The target is a PH domain-containing protein from Caenorhabditis elegans: MLTFEFNNKESRFADLGEARDWLEKLEEEIALIMGMQEHCSRPTLTPKESAKNKAVVNYSAATLATLQRKKSEFEIFLKNAEDTLATVSSP

The starting binder is a nanobody, numbered sequentially along its chain: QVQLVESGGGLVQPGGRLRLSCAASGFTFGGYAMQWYRQSPGTERELVAAISSKFDFIDYGDSVKGRFTISRDNAKTTVYLEMNSLKPEDTATYYCSAIHRRKTYWGRGTQVTVSS

A model of the two together, with the target as the first chain:
Amino acid sequence: MLTFEFNNKESRFADLGEARDWLEKLEEEIALIMGMQEHCSRPTLTPKESAKNKAVVNYSAATLATLQRKKSEFEIFLKNAEDTLATVSSP
Amino acid sequence: QVQLVESGGGLVQPGGRLRLSCAASGFTFGGYAMQWYRQSPGTERELVAAISSKFDFIDYGDSVKGRFTISRDNAKTTVYLEMNSLKPEDTATYYCSAIHRRKTYWGRGTQVTVSS
């Protein structure tokens, strides 16, 4: 069983396959938020819509920084797990 | 047609509790990140809480950490905000938001007033 801390909670994986699936889902979430940030950064016709978009951009920037940092940490976690399994095979 | 309808707001005394709900329709709810924002007159709209679509990633504004809890029920297409230890500075209109890559959806808001 593989474990990794995310969002102050321990994520648990039965094997490397589950861990890789989790990484794919994290990448999908990052892509969603990046698209949201890009969309809300475009010019608007009204100050009211611009103010709403600013709130979303602020949230997106902070969240992306957190998720991208956690993605980098998870990639190191996966690499270490893969290397451990490769070194445990029979001589 | 996308709709986000907030409910559960009201008048409460300091230290009180409220539970906000945001019922969503007109889109595939499970694929969206959901957020709560709030705004007082004369201020900018600010993030209160956010919950990811596919993870247990949850984020809170600094002023509400430890007091508020966001959750979602995909079967009911509803996102919740449990508000505890309410303070006068929590007084605001609370807005639900669902965010798609090319569109942002907003509810009309529900008023929360914390006063003696």
């Amino acid at each position: 069983m593989l474990t990794f801390e995310f969002n102050n909670k321990e994520s648990r994986f039965a094997d490397l396959g589950e861990a890789r699936d989790w990484l794919e889902k994290l990448e999908e979430e990052i892509a969603l938020i990046m698209g949201m940030q890009e969309h809300c950064s475009r010019p608007t016709l009204t100050p009211k819509e611009s103010a709403k978009n600013k709130a979303v951009v602020n949230y997106s920037a902070a969240t992306l920084a957190t998720l991208q940092r956690k993605k980098s940490e998870f990639e190191i976690f996966l690499k270490n797990a893969e290397d451990t399994l490769a070194t445990v095979s029979s001589p | 047609q996308v709709q986000l309808v907030e409910s559960g707001g009201g008048l409460v005394q300091p230290g009180g509790r409220l539970r906000l709900s945001c019922a969503a329709s007109g889109f595939t709810f499970g694929g969206y990140a959901m957020q709560w924002y709030r705004q007082s007159p004369g201020t900018e709209r600010e993030l209160v809480a956010a919950i990811s679509s596919k993870f247990d990633f949850i984020d809170y504004g600094d002023s509400v950490k430890g007091r508020f809890t966001i959750s979602r029920d995909n079967a009911k297409t509803t996102v919740y905000l449990e508000m505890n230890s309410l303070k006068p500075e929590d007084t605001a209109t609370y807005y639900c938001s669902a965010i798609h890559r090319r569109k942002t959806y907003w509810g009309r808001g529900t008023q929360v007033t914390v006063s003696s």

All structures and binding effects here are computed rather than measured, and they may be mistaken.

## Round 1: F55M

The binder's F55, in CDR2, rests against the target's F6, W22, K25 and L26. With F55M in place, the binder is predicted to underperform the starting design, which remains the working design. The variant has no reliable docked position, so its contacts cannot be read. Methionine is hydrophobic but flexible, and it probably fills this partly aromatic patch less well than a flat, rigid ring.

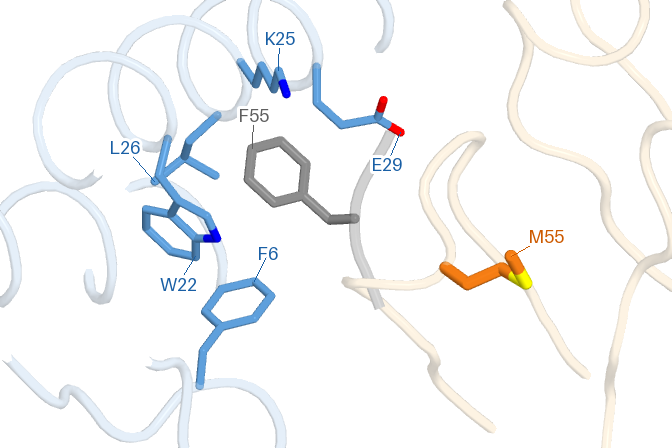
F55M laid onto the earlier pose, with the old side chain in gray, the new one in orange and the target's F6, W22, K25, L26 and E29 in blue. Dashes in these pictures mark polar contacts in a single prediction; the discussion ignores those that don't recur across predictions.

## Round 2: D56G

Next along CDR2, D56 shares a backbone hydrogen bond with N7, in a target loop. The way I read the prediction, D56G is a loss for binding, and we keep the aspartate. No clear binding mode emerges. Glycine can still make backbone bonds, so the aspartate may matter by holding the loop in a suitable shape.

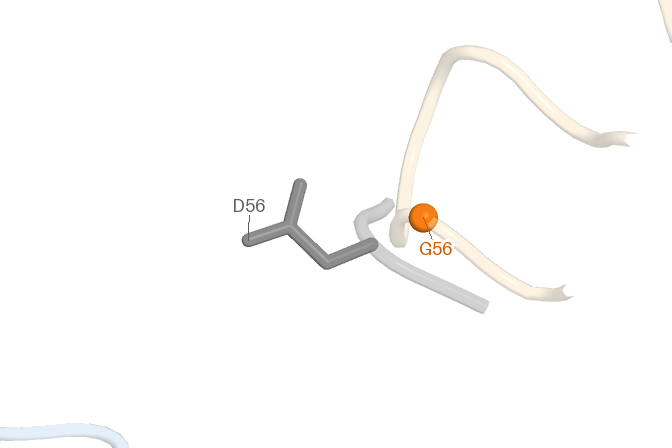
D56G, with no target residue near enough to be drawn.

## Round 3: F55W

This mutation enlarges the binder's ring that lies against the target's F6, W22, K25 and L26. Following F55W, the modelled complex is less stable, so F55 stays. The variant's placement is uncertain. Aromatic character alone is evidently not enough, and the patch may suit the particular size and shape of phenylalanine.

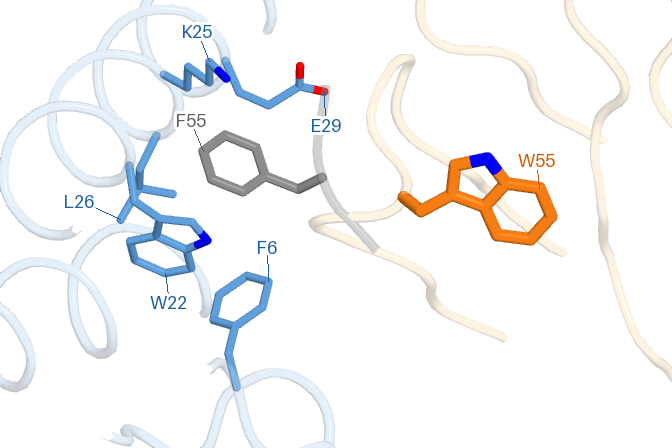
F55W laid onto the earlier pose, beside the target's F6, W22, K25, L26 and E29.

## Round 4: I58G

The binder's I58, also in CDR2, only grazes the target's N7. Following I58G, the nanobody is expected to bind more weakly, and we drop the mutation. No dependable pose is found. So faint a contact does not explain the loss, but swapping a branched side chain for glycine could loosen the backbone that presents the neighboring residues.

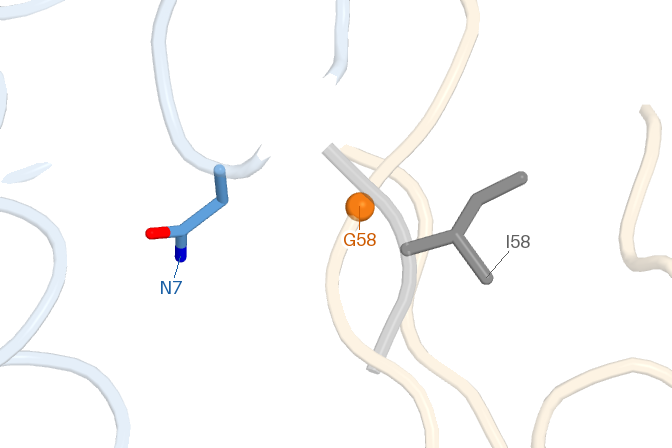
I58G, shown with the target's N7.

## Round 5: F55P+D56E+R101Q

In CDR2, F55 covers the target patch around W22, and D56 bonds to the target's N7. In CDR3, R101 brushes the target's L32, G35, M36 and H39. With F55P+D56E+R101Q in place, the binder is predicted to underperform the working design, and none of the mutations is kept.

The model cannot place this variant with any certainty. Proline removes the ring and constrains the backbone, which is a plausible cause, but the three effects cannot be separated.

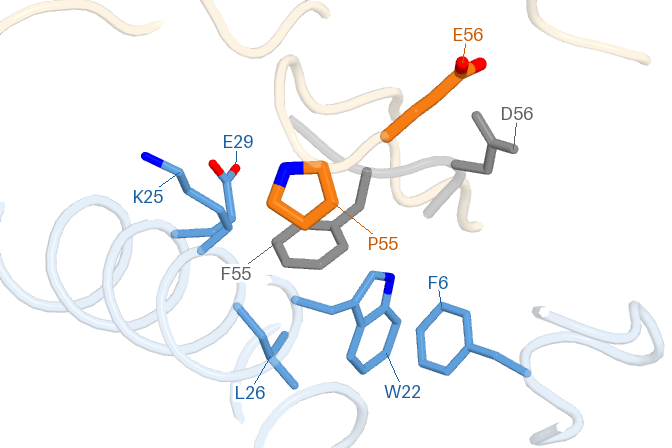
F55P and D56E, with the target's F6, W22, K25, L26 and E29.

## Round 6: Q35L

The binder's Q35, in CDR1, leans on Y59 in a target helix. As I see it, Q35L is a predicted loss for binding, so the glutamine stays. There is no trustworthy pose to inspect. Leucine might seem a natural partner for a tyrosine ring, but the glutamine's shape or polar tip may serve a purpose that this contact does not reveal.

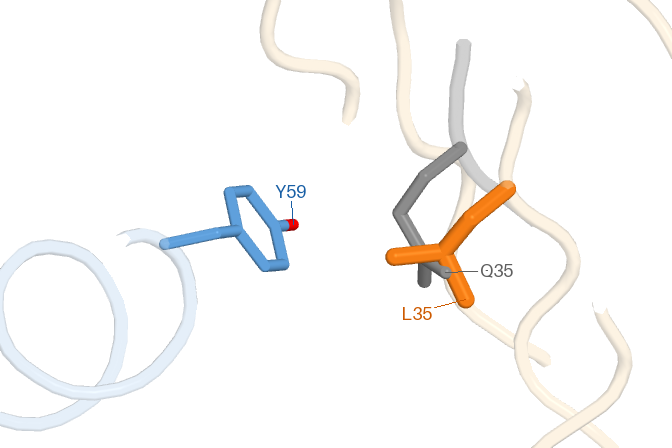
Q35L next to the target's Y59.

## Round 7: I99V

In CDR3, I99 sits against the target's M36 and V56. Following I99V, the computed complex is about equally stable, and the working design keeps isoleucine.

The shorter valine holds on to M36 but no longer reaches V56. Elsewhere, the binder's D59 meets the target's Y59, its T104 meets the target's C40, and its W106 hydrogen-bonds to the target's N53. These gains may offset the lost packing.

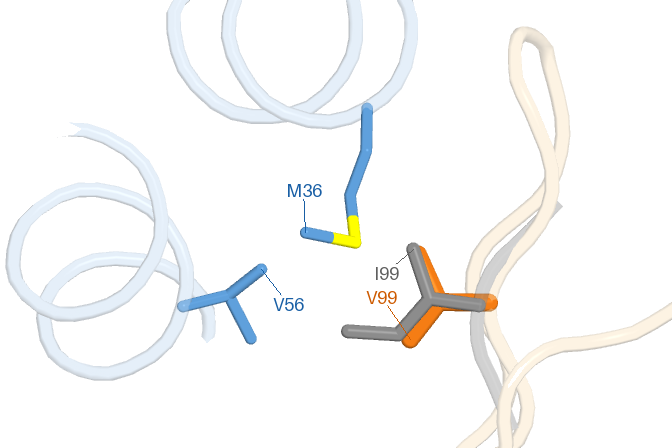
I99V with the target's M36 and V56.

## Round 8: D56S

Here a small polar residue replaces the binder's D56, which shares a backbone hydrogen bond with the target's N7. Following D56S, the nanobody is predicted to bind more weakly, and we discard the change. It fails to settle into a clear pose. Neither glycine nor serine stands in for aspartate, suggesting that its charge or its influence on loop shape matters.

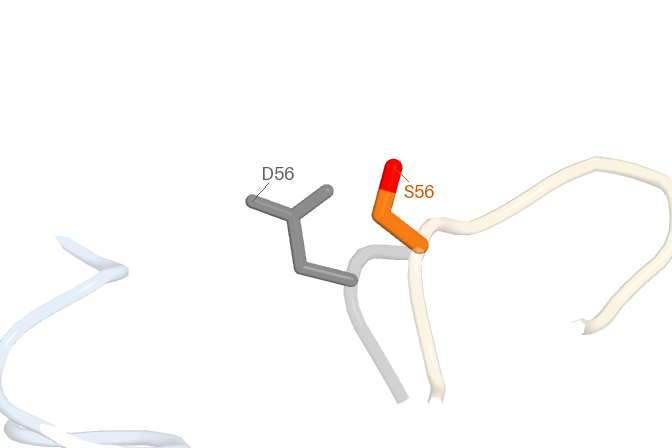
D56S, with no target residue close enough to appear.

## Round 9: S53A

The binder's S53, in CDR2, hydrogen-bonds to E29 on a target helix. With S53A in place, the binder outperforms the working design in the prediction and takes over that role.

Alanine gives up the bond and makes only glancing contact with E29, so the contacts do not explain the gain. Perhaps the hydroxyl costs more to pull out of water than its bond repays, or a smaller residue fits more easily.

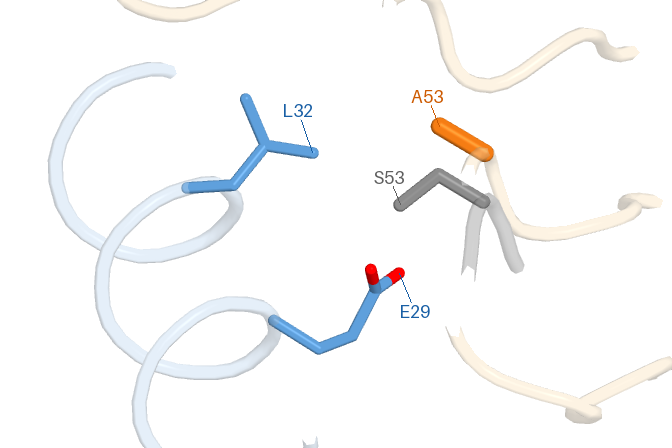
S53A beside the target's E29 and L32.

## Round 10: I99M

In the working design, which now carries A53, the binder's I99 touches only the target's M36. My reading is that I99M is a predicted gain for binding, and we carry it forward. Methionine contacts both M36 and V56. Its longer, flexible chain probably spans this hydrophobic surface better than isoleucine or valine can.

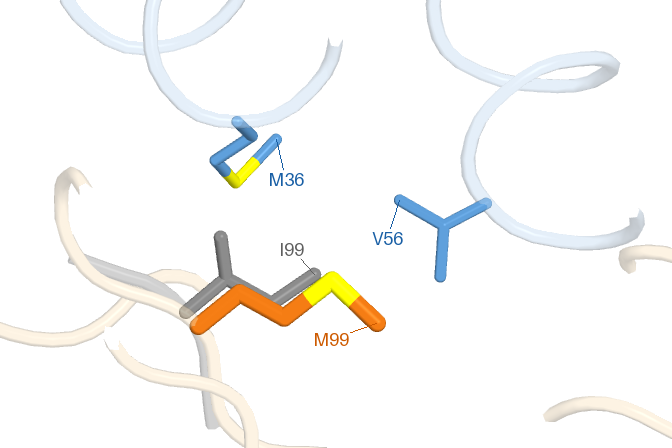
I99M with the target's M36 and V56.

## Round 11: F57L

The binder's F57, in CDR2, lies against the target's F6, N7, T63 and L67. Following F57L, the modelled complex is far less stable, and we retain phenylalanine. No convincing docked arrangement remains. With the interface as it stands, the ring may supply packing that the smaller leucine cannot replace.

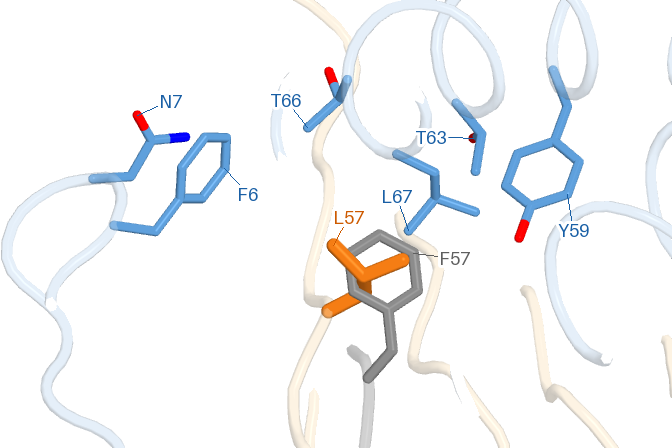
F57L among the target's F6, N7, Y59, T63, T66 and L67.

## Round 12: A50I+A53G+M99F

In CDR2, A50 touches the target's Y59, while A53 has no consistent partner. In CDR3, M99 contacts the target's M36 and V56. Following A50I+A53G+M99F, the nanobody is expected to bind more strongly, and all three mutations enter the working design.

The binder shifts on the target. Its I50 reaches M36 as well as Y59, G53 makes a backbone hydrogen bond to E29, and F99 lies along L32, G35, M36 and H39. The binder's L47 gains contact with the target's A55, its S52 bonds to E29, and its K54 meets K25. Meanwhile, its Y37 leaves the target's A55, and its E44 loses packing and a salt bridge with the target's K54.

Larger hydrophobic side chains around the target's M36, together with a close backbone approach to E29, could account for the gain, though no single mutation can take the credit.

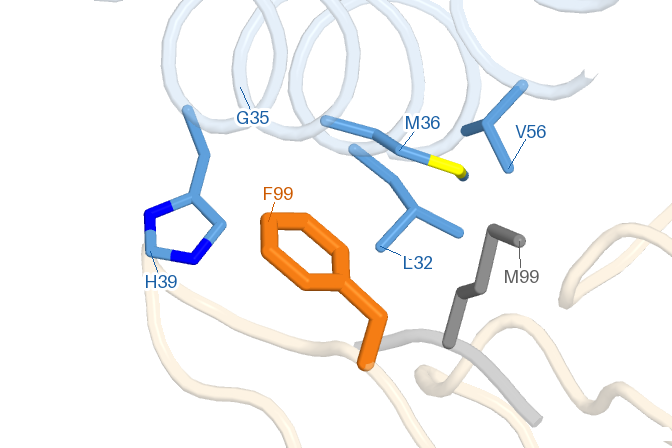
M99F with the target's L32, G35, M36, H39 and V56.

## Round 13: K54E

The binder's K54, in CDR2, rests on the target's K25 and E28, forms a salt bridge with E28 and has a backbone hydrogen bond to E29. With the charge-reversing K54E in place, the binder is predicted to roughly match the working design, so lysine stays.

Glutamate loses E28 but preserves the K25 contact and the backbone bond. The salt bridge probably contributes little, as is common for ion pairs exposed to water.

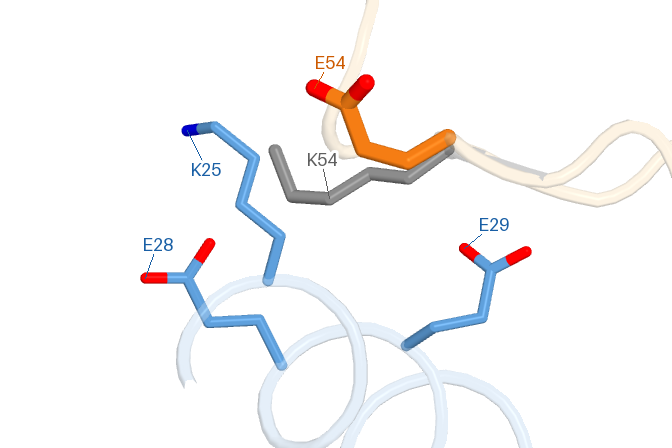
K54E near the target's K25, E28 and E29.

## Round 14: F55I+F57L+D59M

All three positions are in CDR2. F55 contacts the target's F6, W22, K25, L26 and E29, with a backbone bond to E29. F57 contacts the target's F6, Y59, T63, T66 and L67, with a backbone bond to Y59, which the binder's D59 also touches. To my eye, F55I+F57L+D59M is a large predicted loss for binding, and the set is dropped.

The binder moves. I55 keeps the same neighbors, L57 touches the target's F6, N7 and L67, and M59 rests on its T63. Both backbone bonds disappear, as do the binder's G53 bond to E29 and its I50 contact with M36. The binder's L47 trades the target's A55 for Y59, and its S52 lies against E29. Losing those hydrogen bonds may explain the drop, but the responsible mutation is not isolated.

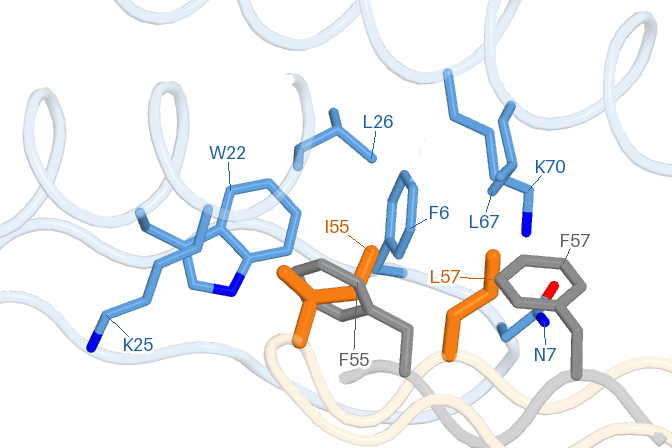
F55I and F57L with the target's F6, N7, W22, K25, L26, L67 and K70.

## Round 15: F57L

This mutation is now tested alone on the design from round 12, where the binder's F57 touches the target's F6, Y59, T63, T66 and L67 and has a backbone bond to Y59. Following F57L, the complex is predicted to be more stable, and the variant becomes the working design.

Leucine contacts the target's F6, N7, T63 and L67 and preserves the bond to Y59. The binder's D56 also regains its backbone bond to N7. The mutation that costs so much in round 11 helps here, perhaps because the shifted pose lets a smaller side chain bring the loop closer to N7. This also points to F55I, D59M or the combination as the trouble in round 14.

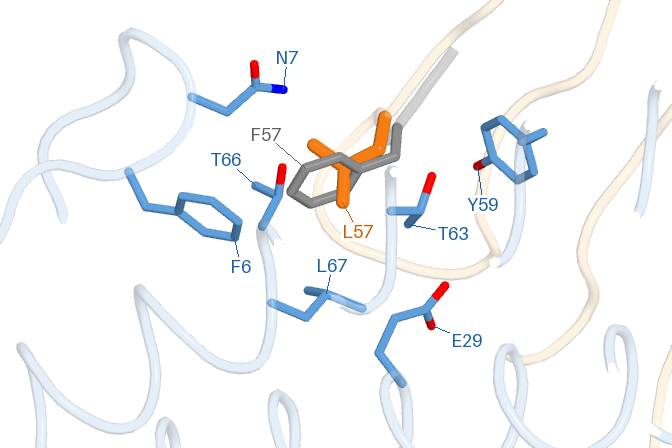
F57L among the target's F6, N7, E29, Y59, T63, T66 and L67.

## Round 16: D59S

The binder's D59 lies against the target's Y59. Following D59S, the nanobody is expected to bind about as strongly as before, and we leave the aspartate in place. Serine maintains the contact, suggesting that it does not depend on a negative charge.

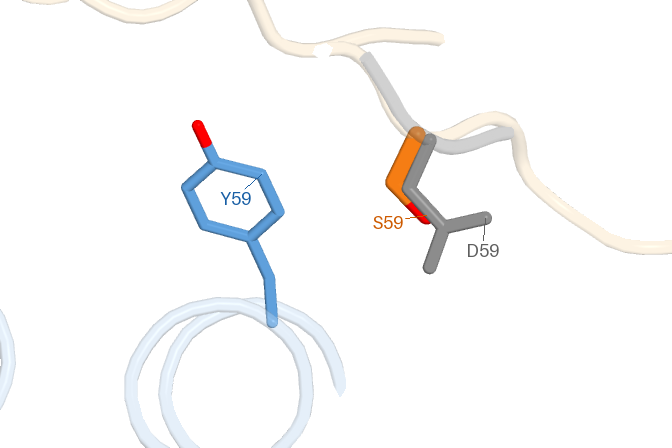
D59S beside the target's Y59.

## What the target wants

The best design is the one from round 15, which carries A50I+S53G+F57L+I99F and is predicted to bind far better than the start, with a well-defined interface: QVQLVESGGGLVQPGGRLRLSCAASGFTFGGYAMQWYRQSPGTERELVAIISGKFDLIDYGDSVKGRFTISRDNAKTTVYLEMNSLKPEDTATYYCSAFHRRKTYWGRGTQVTVSS

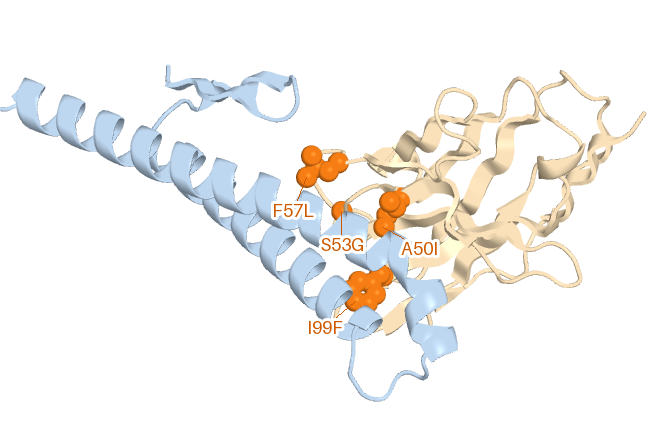
The final complex, with the target in pale blue, the binder in pale orange and the side chains that differ from the start as orange spheres.

The predictions favor hydrophobic packing in two areas. In the first, the binder's F55 covers the target's F6, W22, K25 and L26, while L57 meets F6, T63 and L67. Position 55 favors phenylalanine, since methionine and tryptophan both fare worse. Position 57 favors leucine only after the pose has shifted.

The second area surrounds the target's M36, where the binder's I50 bridges to Y59 and F99 extends over L32, G35 and H39. Sizeable hydrophobic side chains are favored here, although these two are tested only together and alongside G53. In the framework, the binder's L47 adds packing on the target's A55 and V56, and its E44 pairs with K48 and K52.

Backbone hydrogen bonds link CDR2 to the target's N7, E29 and Y59, and the binder's R102 to H39. The predictions favor a tiny residue at binder position 53 and aspartate at 56, while charge seems to matter little at 54 and 59. They argue against replacing F55 or D56, cutting I58 down to glycine, or putting leucine at Q35. They also favor retesting a rejected mutation once the pose changes.